Q: The target is a C-type lysozyme inhibitor domain-containing protein from Cyanophyceae.

Target sequence: MKIIRCFSQATAMFVFLTLTMILGLNANLKVEAHSVCGLKKETAAFKTKSYLVTICPGEASFQLILTYHDGTGYKRIPVQQEGRRFRGSDGKNNYIIDRQVFVIGTDGKQPIREVVLESR

Starting nanobody, numbered sequentially: QVQLQESGGGLEQPGGSLRLSCATSGVLSRFLLTGWYRQAPGKQRELVATFDRDGRTDYADFVEGRFTISRDNAKNTVYLQMNGLRPEDTAVYYCHALEPTGGSVDLIKYWGQGTQVTVSS

Predicted complex (target, then binder):
């Protein structure tokens, strides 16, 4: 009885740990549930002081999803990958993002330039 | 804190139809992504359909044009119209939504309790 109870607890913890490892290994086979990219695996995400910037795969180009941290504002901009950097335009503004900096350029204006504080 | 509540599940025959609803206590139009997931017994939870903030929809390949995601922003409700139901569509269906945390690359994730869909074989 005592041995069976101890074995059951150890077996339950071992099964729990193996299930966690199996689920962890299988996470690469799942659609990422926690990404604004939906069915497509997120390519990158960046935080600056003002913005959340997410890079999603697309058919012809990557897509940059831009929003403020409070959820106000939302843009989807086609971007090209240039090494570790993504660059694109929405016709009015030009966008550059990498692990160090986010830049929004508008003709005739000082660019918005923000340091990347967190990335993945 | 946002709450999601699914309804509309039930028992259906092959080829039948169901409409799932997900009522949200938040402002639906402010979510970055809203979607439906399903989990069949013994299987991993899988994404079925998404609706992004721009109104773009996307579907898993297994949907094969049979399901339609939609929303009514005035009612803060997301729908999944399920037509041509098959026994393999039997699962618990979960509503899901994403919004920014206000300070992280991570997103706030909301899940409903799920609604059972059963298609007889």
């Amino acid at each position: 009885m005592k041995i069976i109870r101890c074995f059951s607890q150890a077996t339950a913890m071992f099964v729990f740990l193996t299930l966690t490892m199996i689920l962890g290994l299988n996470a690469n086979l799942k659609v990422e549930a926690h990404s604004v990219c939906g069915l497509k695996k997120e390519t990158a995400a960046f935080k600056t002081k003002s913005y959340l910037v997410t890079i999603c795969p697309g058919e012809a180009s990557f897509q940059l999803i831009l929003t403020y941290h409070d959820g106000t504002g939302y843009k989807r901009i086609p971007v090209q990958q240039e090494g570790r950097r993504f660059r694109g335009s929405d016709g009015k503004n030009n966008y550059i993002i990498d692990r160090q900096v986010f830049v929004i350029g508008t003709d005739g204006k000082q660019p918005i330039r923000e340091v990347v504080l967190e990335s993945r | 804190q946002v709450q999601l509540q699914e309804s509309g599940g039930g028992l259906e025959q092959p080829g039948g139809s169901l409409r799932l609803s997900c009522a949200t206590s938040g402002v639906l139009s402010r979510f970055l992504l809203t979607g439906w997931y399903r989990q069949a017994p013994g299987k991993q939870r899988e994404l079925v359909a998404t609706f992004d903030r721009d109104g773009r929809t996307d579907y898993a390949d297994f949907v094969e044009g049979r399901f339609t995601i939609s929303r009514d922003n005035a009612k803060n409700t997301v729908y999944l119209q399920m037509n041509g139901l098959r026994p393999e569509d039997t699962a618990v269906y979960y509503c899901h939504a994403l919004e920014p945390t206000g300070g992280s690359v991570d997103l706030i994730k909301y899940w409903g309790q799920g609604t059972q869909v059963t298609v007889s074989s």

A: Every structure and binding effect here is computed, not measured.

Q: V105 in the binder's CDR3 rests against target A45, F46, K47, E118 and R120, and its backbone hydrogen-bonds to R120. Is V105D predicted to hold the target more tightly?

A: Seemingly not; its grip loosens greatly, and no reliable bound structure emerges. Aspartate probably puts a charge, near target E118, where nonpolar contact is needed.

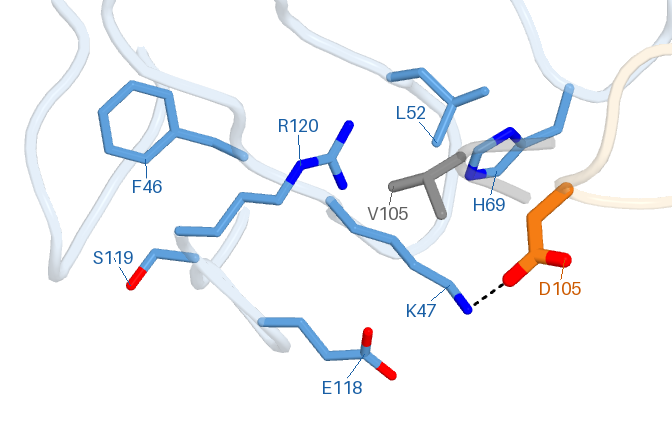
V105D near target F46, K47, E118 and R120, with the old side chain gray, the new one orange and target residues blue. Dashes in these pictures mark polar contacts in a single prediction; the text counts only contacts that most of the models share.

Q: Binder P100, also in CDR3, lies against target G71. Is P100M predicted to be harmful or helpful?

A: Harmful, apparently, and the binder's placement becomes uncertain. Proline restricts the backbone, so it may hold the loop in a shape that methionine cannot maintain.

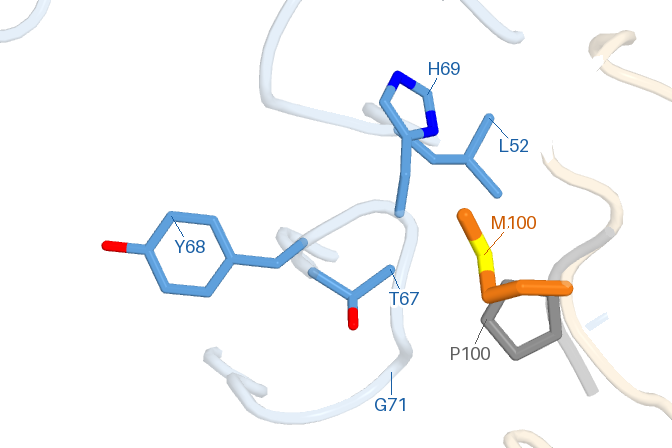
P100M beside target T67, H69 and G71.

Q: Binder L98 in CDR3 contacts target S35. After L98V, does the modelled binder attach better?

A: No, it attaches far less well, with no dependable docking position. Valine is shorter and branches next to the backbone, so it may fall short of S35 or crowd its own neighbors.

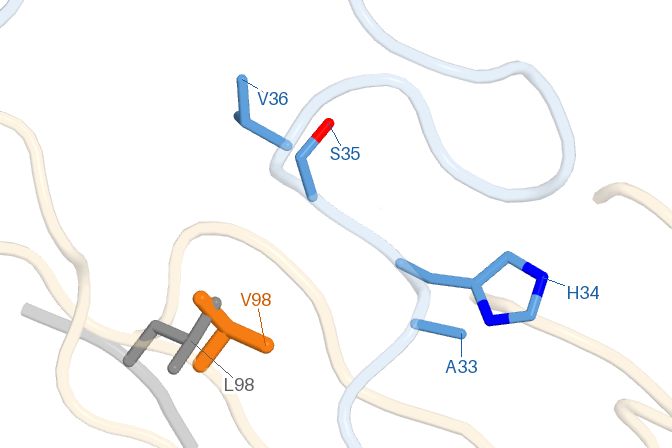
L98V with target H34, S35 and V36.

Q: Binder L32 in CDR1 sits against target V36, T67 and Y74. Would L32S be expected to disrupt binding?

A: Yes, severely, and the model cannot settle on a complex. Small, polar serine probably covers this largely nonpolar patch poorly.

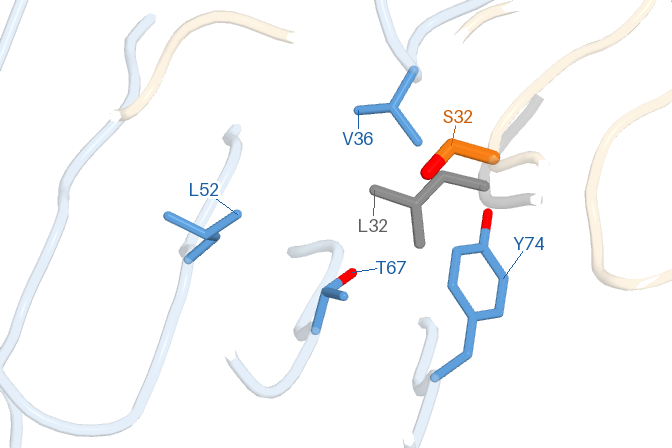
L32S facing target V36, T67 and Y74.

Q: Back at binder V105, on the target strands carrying F46 and R120, does V105I tighten the predicted hold?

A: Seemingly yes, and it becomes the baseline. Isoleucine keeps valine's packing partners and adds target S119, though the backbone hydrogen bond to R120 drops out. One more carbon likely fills the site better while keeping it nonpolar.

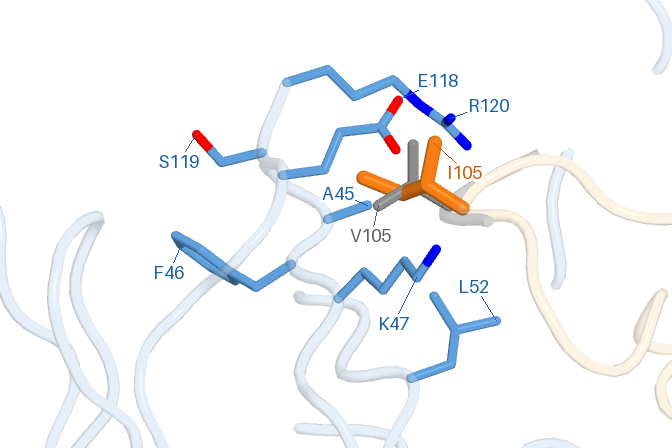
V105I against target A45, F46, K47, E118, S119 and R120.

Q: Is L32E, replacing the binder leucine that covers target V36, T67 and Y74, harmful or helpful in the model?

A: Very harmful, apparently, with no trustworthy complex. Glutamate is much longer than serine and fails too, which suggests the trouble is polarity. Burying a charge here would be costly.

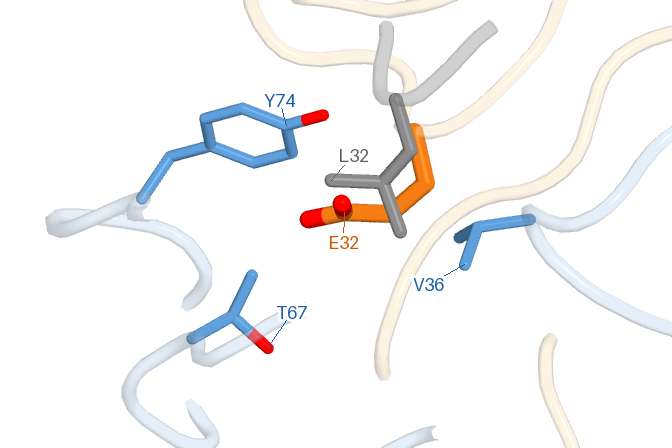
L32E among target V36, T67 and Y74.

Q: L98I changes the branching of the binder side chain on target S35. Is attachment predicted to improve on the baseline?

A: No, it attaches less well, although isoleucine touches both target H34 and S35. The contacts don't explain the drop. As with valine, branching beside the backbone may suit this position poorly.

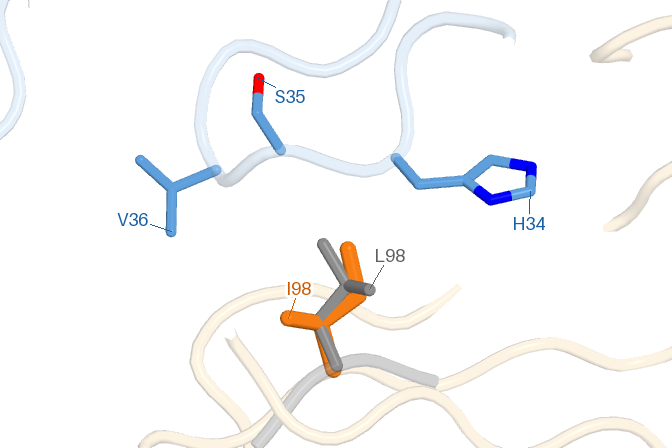
L98I next to target H34, S35 and V36.

Q: Binder L33 in CDR1 only grazes target S35, V36 and G38. Would L33I disrupt the modelled binding?

A: Yes, badly. Isoleucine settles against target V36, and binder L47 gains contact with target G38. But binder R30 loses its hydrogen bond to the target's D70 backbone, and binder D54 loses its salt bridge with target R76. The new shape may shift the neighboring loops.

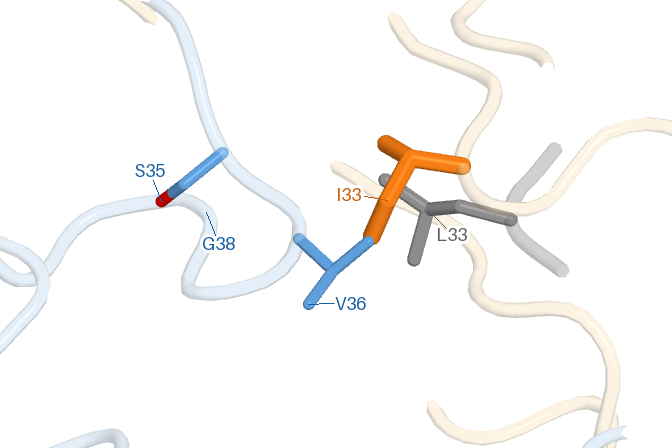
L33I alongside target S35, V36 and G38.

Q: In CDR3, binder L98 meets target S35, while binder S104 just brushes target K47. Is L98P+S104I predicted to grip more tightly?

A: Seemingly not; its grip loosens sharply, and no convincing complex forms. Proline could distort the base of CDR3, but the two edits cannot be judged separately.

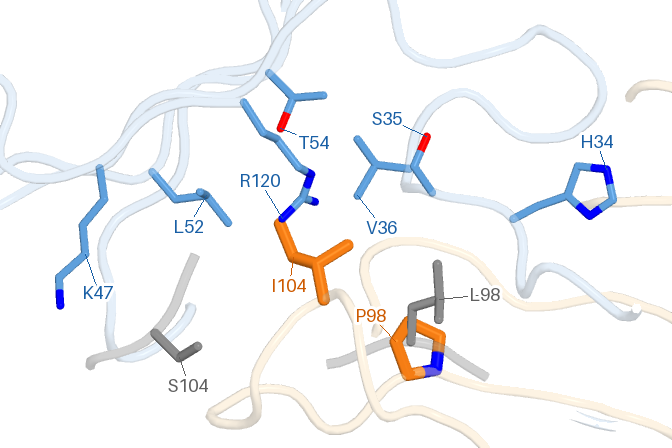
L98P+S104I laid onto the earlier design's pose, near target S35, V36, K47 and R120.

Q: Binder Y59 in CDR2 has only marginal contact with target L39. Is Y59R computed to be harmful or helpful?

A: Helpful, apparently, so it joins V105I in the baseline. Arginine hardly reaches L39 either, and the contacts offer no explanation for the gain.

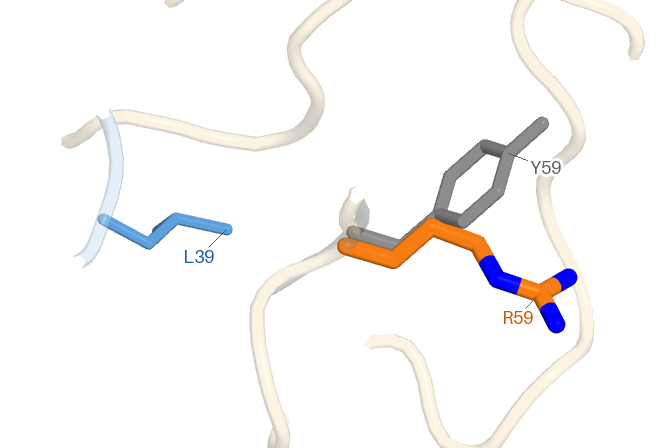
Y59R near target L39.

Q: Binder L32 now touches target T67 and Y74, and binder K109 in CDR3 leans on target A33. Does L32T+K109L attach better in the model?

A: No, much less well, and its position on the target is unresolved. Threonine would fit the pattern of polar residues faring poorly at 32, but K109L may contribute too.

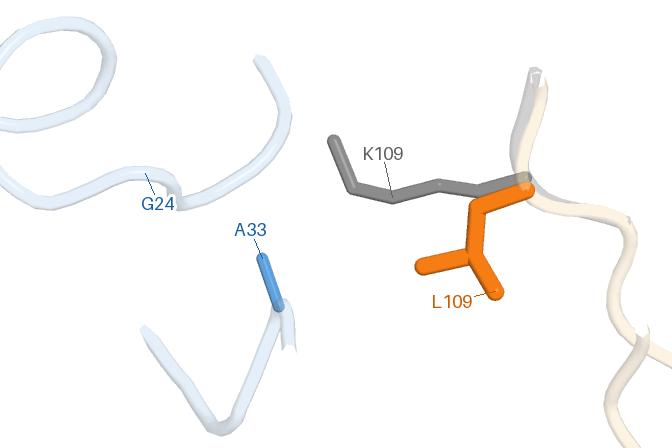
K109L laid onto the earlier design's pose, with target G24 and A33.

Q: Binder D52 in CDR2 forms a salt bridge with target R76. Would D52L be expected to disrupt binding?

A: Yes, heavily. Leucine cannot pair with the arginine and only skims target V36, Y74 and R76. Binder L47 also loses contact with target H34, and binder D58 loses a salt bridge with target K40. The charge pair at 52 likely helps position this whole side of the binder.

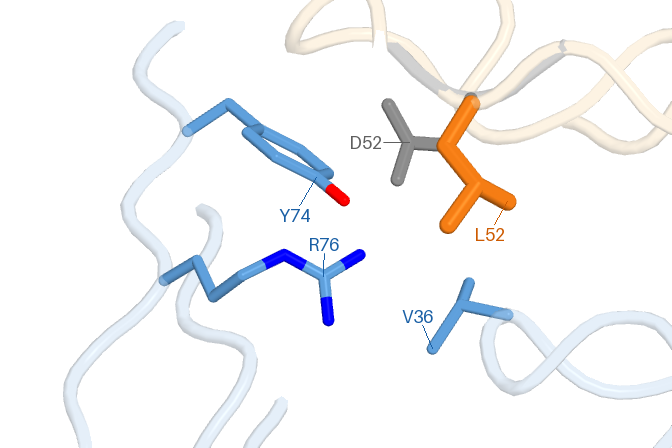
D52L with target V36, Y74 and R76, the old binder laid onto the new pose.

Q: Binder D58, also in CDR2, rests on target L39 and pairs with K40. Does D58I give a tighter predicted hold?

A: Seemingly not; it is far looser, with no reliable binding arrangement. Isoleucine might look a good partner for L39, but the lost negative charge beside K40 probably matters more.

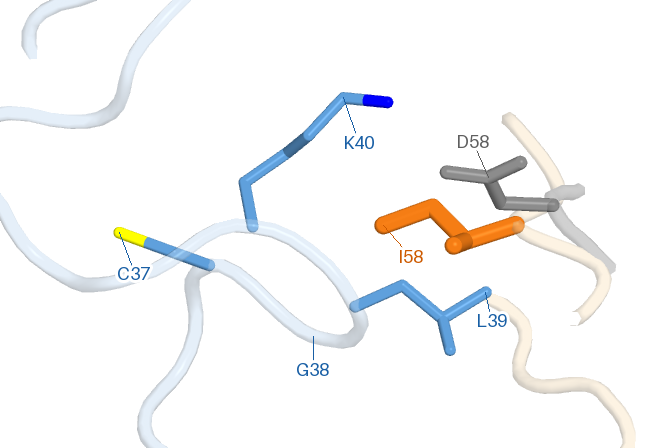
D58I laid onto the earlier design's pose, beside target G38, L39 and K40.

Q: L98F puts an aromatic ring where the binder's leucine meets target S35. Is it predicted to harm or help?

A: It harms, apparently. Phenylalanine spreads over target A33, H34 and S35, and binder D54 gains a hydrogen bond to target Y74. However, the backbone hydrogen bond between binder G102 and target H69 disappears. The bulky ring may nudge CDR3 out of place.

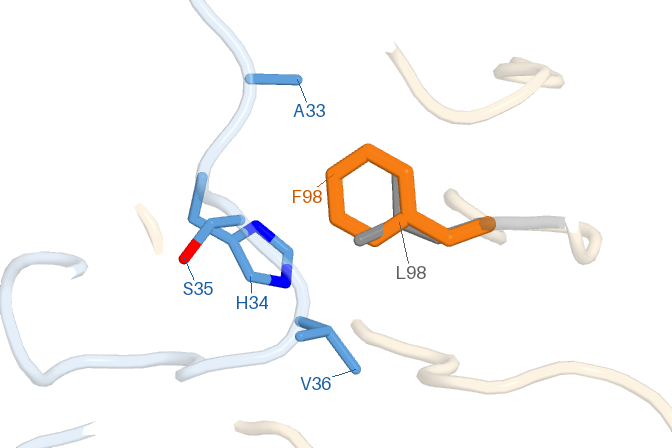
L98F by target A33, H34 and S35, the old binder laid onto the new pose.

Q: L32P+L98M replaces two binder leucines, the first on target T67 and Y74, the second on target S35. Is attachment expected to improve?

A: Yes, it attaches better, and both edits enter the baseline. P32 keeps the contact with Y74, and M98 the one with S35. Binder L33 and L107 now press on target V36, and binder P100 on target T67, though binder D54 loses its salt bridge with target R76.

Proline is nonpolar and may steady CDR1, while unbranched methionine may adapt where valine, isoleucine and phenylalanine cannot. Neither edit appears alone, so the credit belongs to the pair.

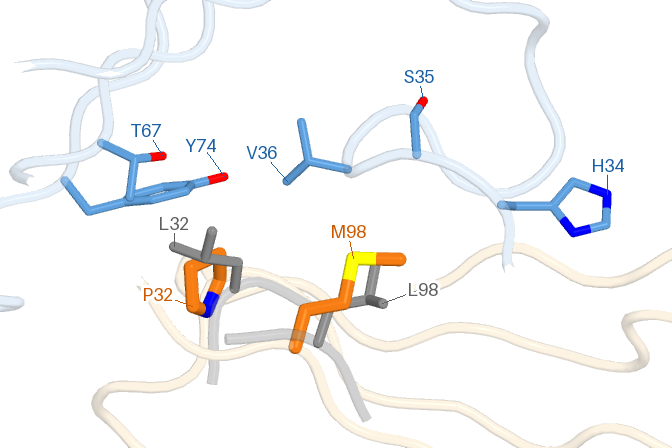
L32P+L98M with target S35, V36, T67 and Y74.

Q: Binder R59 scarcely contacts target L39. Would R59Y, which restores the original tyrosine, disrupt predicted binding?

A: No, binding looks about the same, and the baseline keeps arginine. Tyrosine remains at the fringe of L39, while binder Y37 gains contact with target H34. Arginine's earlier advantage may depend on the rest of the sequence, or be less solid than it seemed.

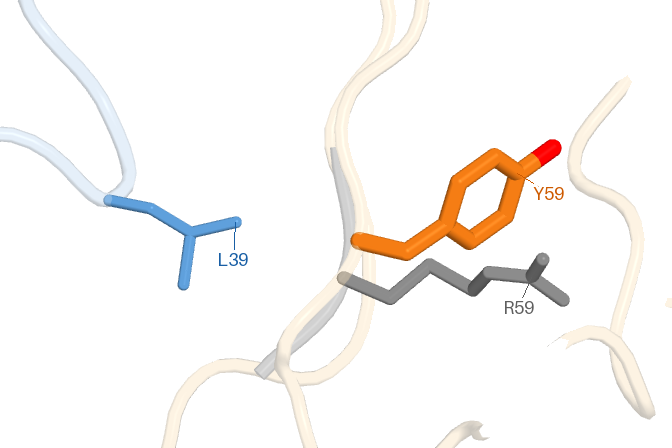
R59Y beside target L39.

Q: Which design comes out best overall?

A: The one carrying L32P+Y59R+L98M+V105I. It is predicted to bind far better than the starting nanobody, with a confidently modelled interface.

Final sequence: QVQLQESGGGLEQPGGSLRLSCATSGVLSRFPLTGWYRQAPGKQRELVATFDRDGRTDRADFVEGRFTISRDNAKNTVYLQMNGLRPEDTAVYYCHAMEPTGGSIDLIKYWGQGTQVTVSS

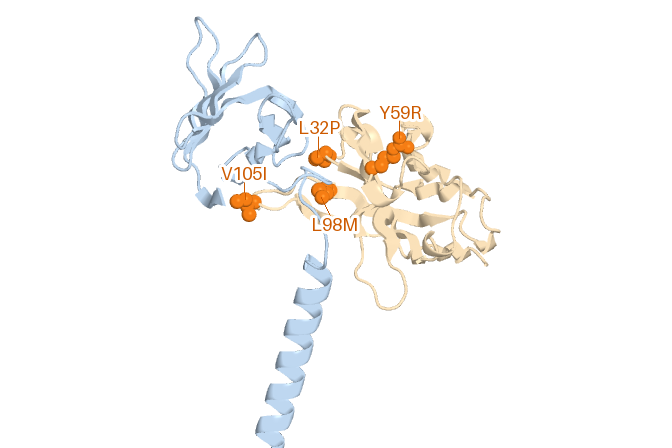
The final complex, with the target pale blue, the binder pale orange and side chains that differ from the start as orange spheres.

Q: What does this target want from a binder?

A: The predictions favor nonpolar packing supported by two charge pairs. Binder position 105 does best with isoleucine, among the residues tried, against the target strands bearing F46 and R120. Position 32 favors a nonpolar residue on target Y74, and position 98 a flexible nonpolar one on target S35. Leucine serves at both, and proline at 32 with methionine at 98 does better.

They also favor keeping binder D52 opposite target R76, binder D58 opposite target K40, binder L33 by target V36, and binder P100 by target G71. Binder D106 pairs with target R120 as well, though its importance is untested. Position 59 accepts arginine or tyrosine.

The changes to avoid are polar residues at 32, aspartate at 105, and greasy replacements for D52 or D58. Branching next to the backbone fares poorly at 33 and 98, as does phenylalanine at 98. Extra local contact does not ensure better predicted binding, especially when hydrogen bonds or salt bridges are lost elsewhere.